The site on this helix-turn-helix domain-containing protein from Hymenobacter posed a mixed chemical problem. Acidic side chains lay beside exposed leucines, with loop backbone nearby, so a nanobody had to cover greasy surface while giving the polar groups hydrogen-bond partners. All structures and binding outcomes here came from computation, and none from experiment.

Target sequence: MPEIASEISKQRLRLGLTQQETADLSNVSVRLLRELEAGRANPGLRQLKKIADTLNLTLLLVPKTDEATGS

Starting nanobody: QVQLVESGGGLVQAGGSLRLSCAASGFTDNIKLMRWYRQAPGKEREWVAAIAVGRGSTYYADSVKGRFTISRDNAKNTVYLQMNSLKPEDTAVYYCNVYLRRSDGSFASYWGQGTQVTVSA

Predicted structure:
């Protein structure tokens, strides 16, 4: 997903981490992380969670609103 | 708190060698990466090398591969940067950095004060 890829890349750069460092800390391959950030990977949820944890990111499922009544 | 003290910088002629050291003290139990960065005057700080505490894997910027070696003394929480075949473009302040996991599960980064490396032509 391009949105997830963009958020991962942005947060990693904000933290000053290389892709190699991030992959090592996350116990995933650097190839997977590179492909994820390029928008070409479809990682399993477990792998995505490991990457997110390394980057101080929380994965959330947010319900869609039923009505446009203000937040 | 983690405190980082770099040493080993100095003036050296091109082709020479230096060994930088960085000793980490304080709350060091959860250090995950120990890293070297450098900053030349008027330039942005540049990542140079890293060693992962758990796996021991080492990583290098392309500009230093084959010339620089990062290593760690596990017993002392000390990281070293052996710099061989030095070039004038290696002239910079070299900073030690650690990436660690806090007790709340979040990560944090701490920096040393830096050590000057000057390579004369």
């Amino acid at each position: 997903m391009p949105e997830i890829a963009s958020e991962i890349s942005k947060q990693r750069l904000r933290l000053g981490l290389t892709q190699q460092e991030t992959a090592d800390l996350s116990n995933v391959s650097v190839r997977l992380l590179r492909e994820l950030e390029a928008g070409r990977a479809n990682p399993g949820l477990r792998q995505l969670k490991k990457i997110a944890d390394t980057l101080n990111l929380t994965l959330l499922l947010v319900p869609k609103t039923d009505e446009a009544t203000g937040s | 708190q983690v405190q980082l003290v770099e040493s080993g910088g100095g003036l050296v002629q091109a082709g020479g060698s230096l060994r930088l050291s960085c000793a980490a003290s304080g709350f060091t139990d959860n250090i995950k990466l120990m890293r070297w960065y450098r900053q030349a005057p008027g330039k942005e700080r540049e990542w140079v090398a890293a060693i992962a505490v758990g796996r021991g894997s080492t990583y290098y910027a392309d500009s230093v591969k084959g010339r620089f070696t990062i290593s760690r003394d596990n017993a002392k929480n000390t990281v070293y940067l052996q710099m061989n075949s030095l070039k004038p473009e290696d002239t910079a302040v070299y900073y030690c950095n650690v990436y660690l996991r806090r007790s709340d599960g979040s990560f944090a980064s701490y920096w040393g004060q830096g050590t000057q490396v000057t390579v004369s032509a």

Numbering is sequential along each chain, with no antibody scheme, and residues are the binder's unless marked as the target's. At the start, R35, W47 and A50 surrounded target E21, CDR2 met target D24, and CDR1 and CDR3 covered the leucines. Each mutant was made from and compared with the working design, the best so far.

## Mutant 1: Y99R and F107R

In CDR3, Y99 lay against target L17 and L25, and F107 against target T54. With arginine at both, the mutant ranked far lower and had no reliable pose. Charge probably suited this largely nonpolar patch poorly.

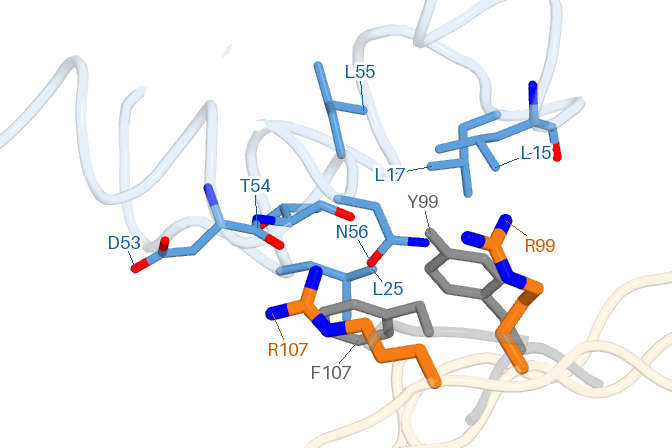
Y99R and F107R overlaid on the earlier pose, with old side chains gray, new ones orange and target residues, including L17, L25 and T54, blue. Only one of the repeated predictions is pictured each time, with dashes for its possible hydrogen bonds; the text counts only contacts that most of the models share.

## Mutant 2: L33A

L33 in CDR1 rested on target E21 and L25. Alanine ranked far lower, and no convincing complex emerged. Trimming the side chain likely left a gap against the target helix.

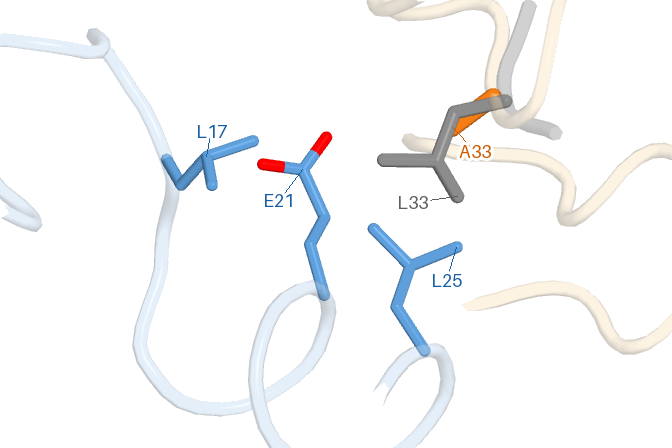
L33A beside target L17, E21 and L25.

## Mutant 3: L33P and F107S

Proline replaced the leucine on target E21 and L25, and serine the ring on target T54. The pair ranked far lower, with its placement uncertain. Both mutations removed nonpolar surface, and proline may also have distorted CDR1.

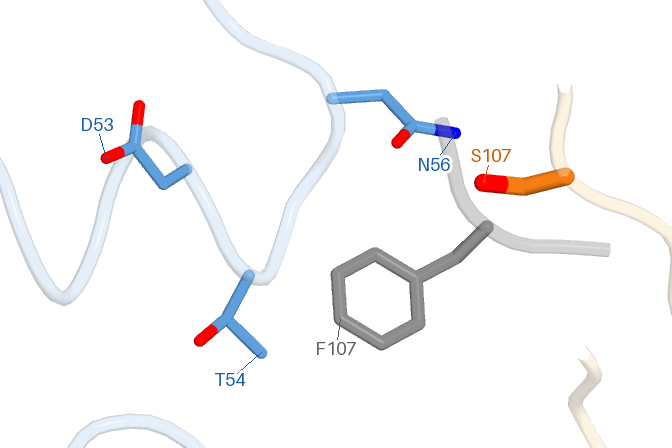
F107S on the earlier pose, near target D53, T54 and N56.

## Mutant 4: L33G and Y59H

L33 covered target L25, while Y59 in CDR2 lay across target Q20 and D24, hydrogen-bonding to the latter. This mutant ranked far lower and lacked a dependable pose. Given the alanine result, losing leucine could have been enough.

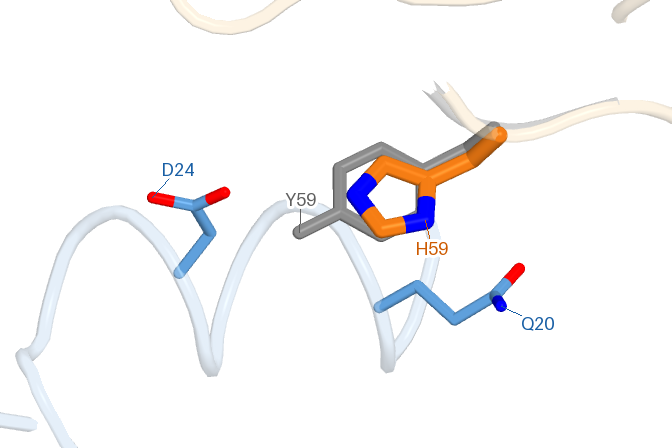
Y59H on the earlier pose, near target Q20 and D24.

## Mutant 5: Y99F and G105Y

Besides touching the leucines, Y99 hydrogen-bonded to the backbone of target T54; G105, also in CDR3, had no steady contact. The mutant ranked higher and became the working design.

F99 stayed on target L17, and Y105 grazed target N56. R101 gained a hydrogen bond to the target D53 backbone, while F107 shifted from target T54 to L15. Hydrogen bonds from Y37 to target G16 and from the F107 backbone to target N56 disappeared. CDR3 may have settled into a better fit, though neither mutation could be credited alone.

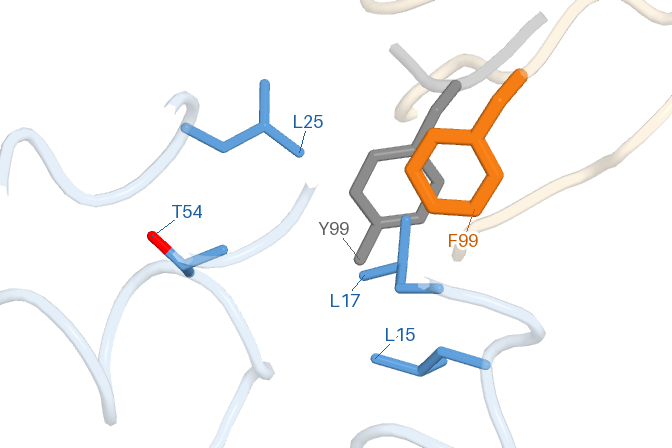
Y99F among target L15, L17, L25 and T54.

## Mutant 6: L33I

The leucine against target E21 became its isomer, isoleucine. Even this ranked far lower, leaving no trustworthy pose. Since size and greasiness were preserved, shape probably mattered: isoleucine branches closer to the backbone.

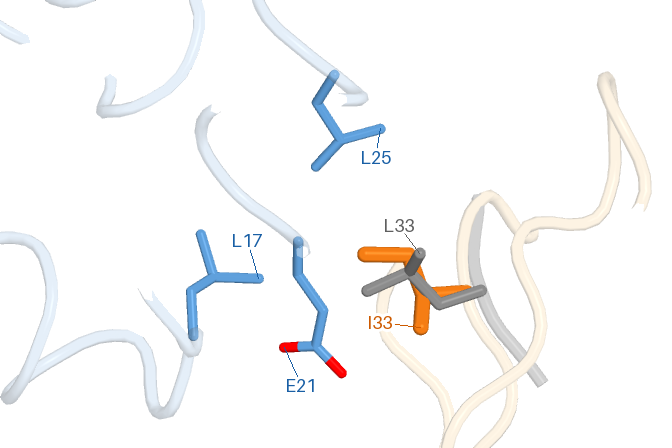
L33I beside target L17, E21 and L25.

## Mutant 7: F107Y

F107, now touching target L15 and N56, received a hydroxyl. The result ranked higher and was carried forward. Y107 kept both contacts, added packing against target T54 and hydrogen-bonded to its backbone. Tyrosine likely helped by satisfying a polar group without giving up the ring.

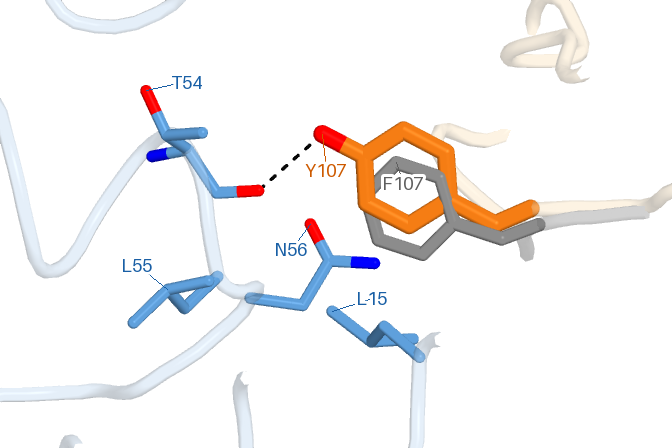
F107Y with target L15, T54 and N56.

## Mutant 8: Y59T and F99V

Small branched residues replaced Y59, on target Q20 and D24, and F99, on target L17. The mutant ranked far lower and could not be placed reliably. The shorter side chains may have failed to reach those surfaces.

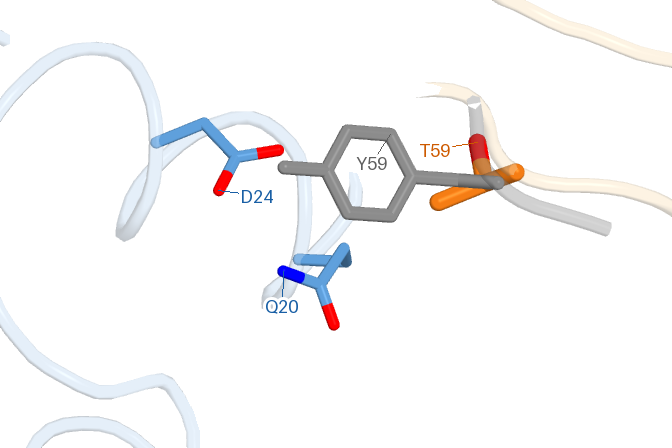
Y59T beside target Q20 and D24.

## Mutant 9: K32Y and L33K

In CDR1, K32 only brushed target L25, and L33 pressed on target E21. Together these mutations ranked far lower, with no settled pose. Losing leucine was again a plausible cause, although the tyrosine could have contributed.

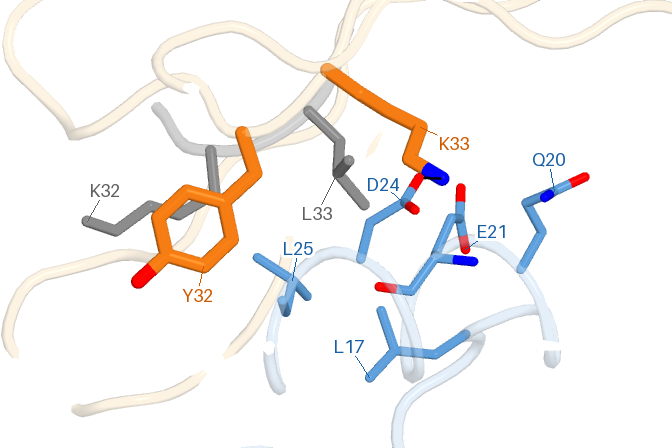
K32Y and L33K near target E21, D24 and L25.

## Mutant 10: K32Y and R55K

K32 had little contact, but R55 in CDR2 formed a salt bridge with target D24 and hydrogen-bonded to its backbone and to target N27. The mutant ranked far lower, and its interface was unresolved. Lysine kept the charge but perhaps could not span these partners as arginine's broad tip did; K32Y remained another suspect.

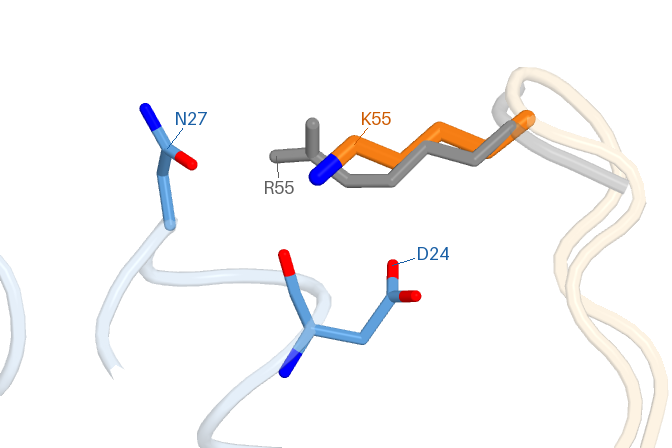
R55K on the earlier pose, near target D24 and N27.

## Mutant 11: L33R and S57D

L33 sat on target E21, and S57 in CDR2 hydrogen-bonded to target D24. With both charged, the design ranked far lower and gave no credible complex. Aspartate probably repelled target D24, on top of the loss of leucine.

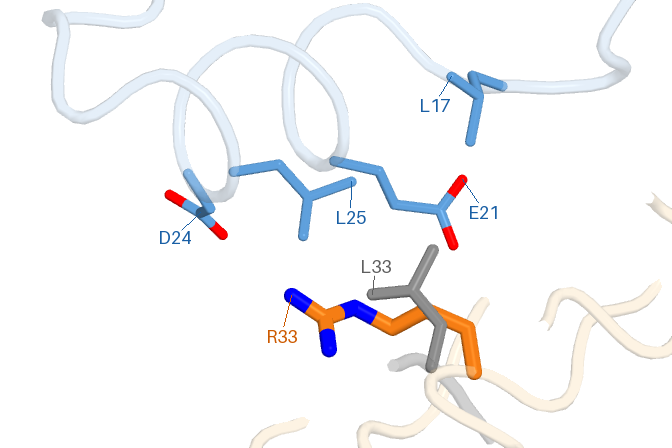
L33R near target E21, D24 and L25.

## Mutant 12: R55Q and F99S

These mutations replaced the arginine paired with target D24 and the ring covering target L17. They ranked far lower, with no clear binding mode. Lost charge, lost nonpolar cover or both could have been responsible.

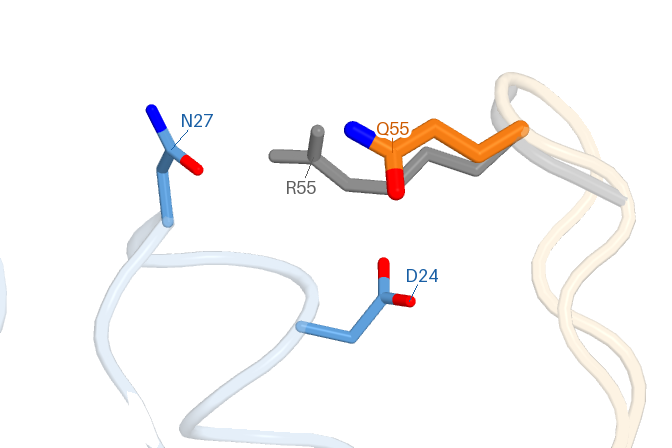
R55Q on the earlier pose, near target D24 and N27.

## Mutant 13: Y59E and R101Y

Y59 contacted target Q20 and D24, while R101 hydrogen-bonded to target N56 and the target D53 backbone. The combination ranked far lower, and its pose was doubtful. Glutamate likely brought negative charge too near target D24, and tyrosine may not have replaced arginine's bonds.

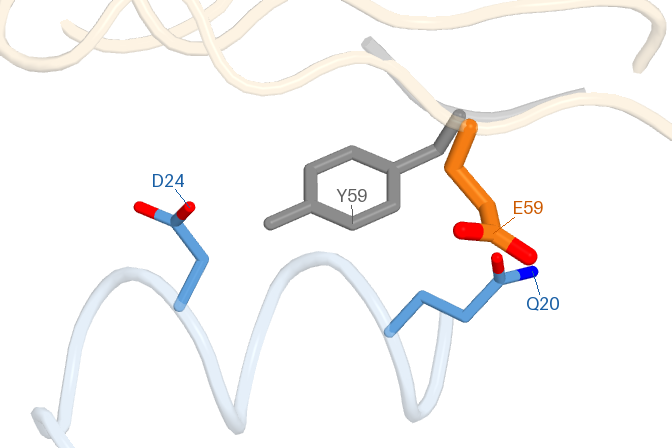
Y59E on the earlier pose, near target Q20 and D24.

## Mutant 14: R101F and Y107F

R101 bonded to target D53 and N56, and Y107 to the target T54 backbone. Phenylalanine at both ranked far lower, without a reliable pose. Mutant 5 had held a pose and differed only in having R101, which pointed to R101F, perhaps through its lost hydrogen bonds.

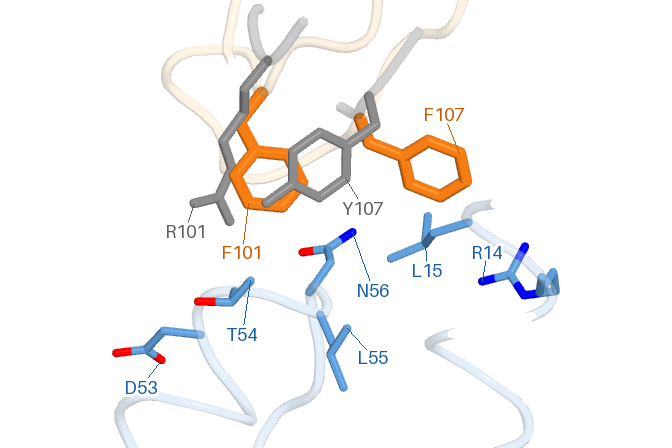
R101F and Y107F near target L15, D53, T54 and N56.

## Mutant 15: K32L and A52S

K32 skimmed target L25, and A52 in CDR2 scarcely reached target D24. This pair ranked higher, and both mutations entered the working design. L32 rested against target L25, S52 hydrogen-bonded to target D24, and R55 added packing there, while Y107 lost its packing against target T54. Either the added nonpolar contact or the small donor beside the acid might have explained the gain.

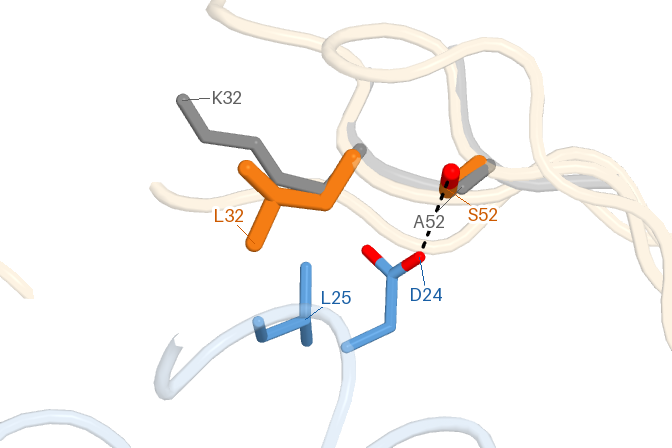
K32L and A52S with target D24 and L25.

## Mutant 16: L33T and S52W

L33 lay on target E21 and L25, and S52 bonded to target D24. The mutant ranked far lower, with no dependable placement. Threonine branches early like isoleucine, and tryptophan was probably too bulky for serine's space.

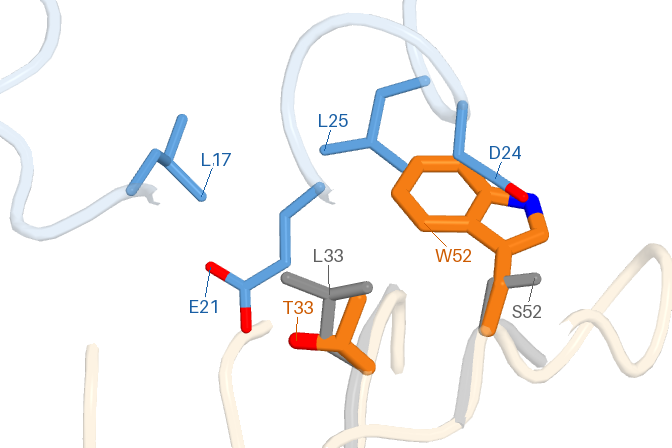
L33T and S52W on the earlier pose, near target E21, D24 and L25.

## Mutant 17: Y59H and D104S

Y59 spanned target Q20 and D24, whereas D104 in CDR3 had no consistent partner. The mutant ranked higher and became the working design. H59 preserved tyrosine's packing and its hydrogen bond to target D24, and S104 just reached target N56. The Y60 backbone gained a hydrogen bond to target Q20, while L32 lost its packing on target L25.

The smaller ring may have allowed a closer approach, or removing an acid may have helped. Histidine's acceptance here suggested that L33G had been the trouble in mutant 4.

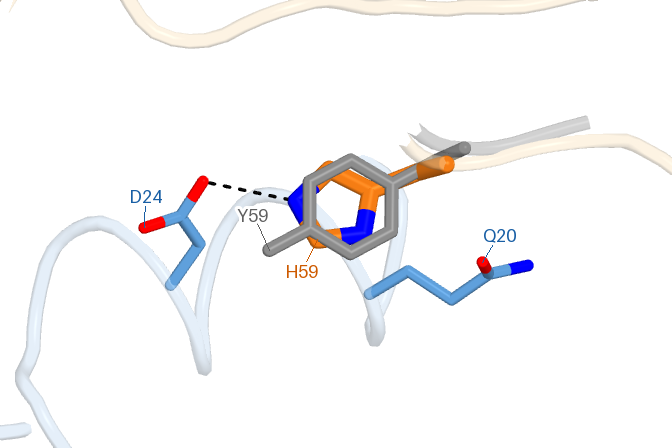
Y59H beside target Q20 and D24.

## Mutant 18: S52E and R55T

S52 and R55 both bonded to target D24, and R55 also to target N27. Their replacements ranked far lower and yielded no convincing pose. Adding an acid while removing a positive charge probably made CDR2 a poor match for that aspartate.

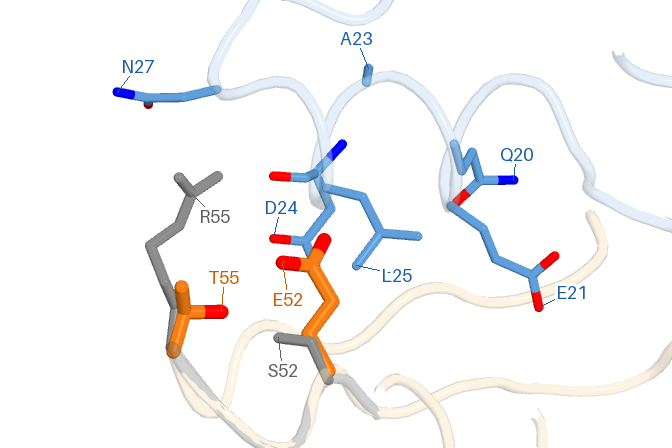
S52E and R55T on the earlier pose, near target E21, D24 and N27.

## The final design

Mutant 17 was the best overall, ranking far higher than the start with a confidently predicted interface. It carried K32L, A52S, Y59H, Y99F, D104S, G105Y and F107Y.

Final sequence: QVQLVESGGGLVQAGGSLRLSCAASGFTDNILLMRWYRQAPGKEREWVAAISVGRGSTHYADSVKGRFTISRDNAKNTVYLQMNSLKPEDTAVYYCNVFLRRSSYSYASYWGQGTQVTVSA

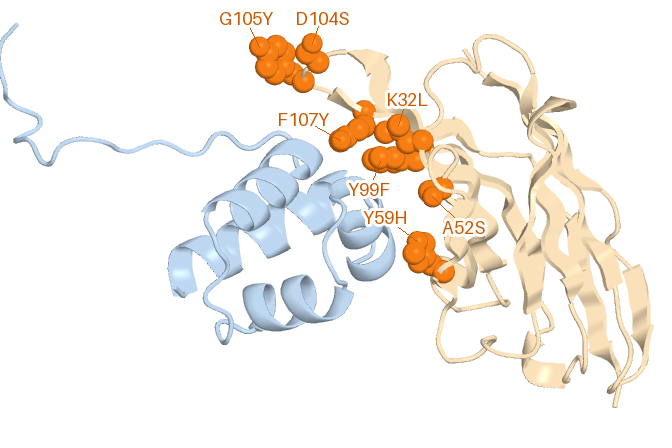
The final complex, with the target pale blue, the binder pale orange and the mutated side chains as orange spheres.

## What the target wanted

The predictions favored hydrogen-bond donors and positive charge around the two helix acids. R35 and W47, never varied, engaged target E21. Target D24 took a small donor at 52, arginine at 55 and a hydrogen-bonding ring at 59.

The target leucines were best covered by leucine at 33, phenylalanine at 99 and tyrosine at 107, whose hydroxyl was the only gain tested alone. Arginine at 101 supplied a polar link to target N56.

The clearest thing to avoid was replacing L33, even with isoleucine. On the weaker evidence of paired mutations, the predictions also disfavored acids at 52, 57 or 59, bulk at 52, losing R55, and giving up the rings at 99 or 107.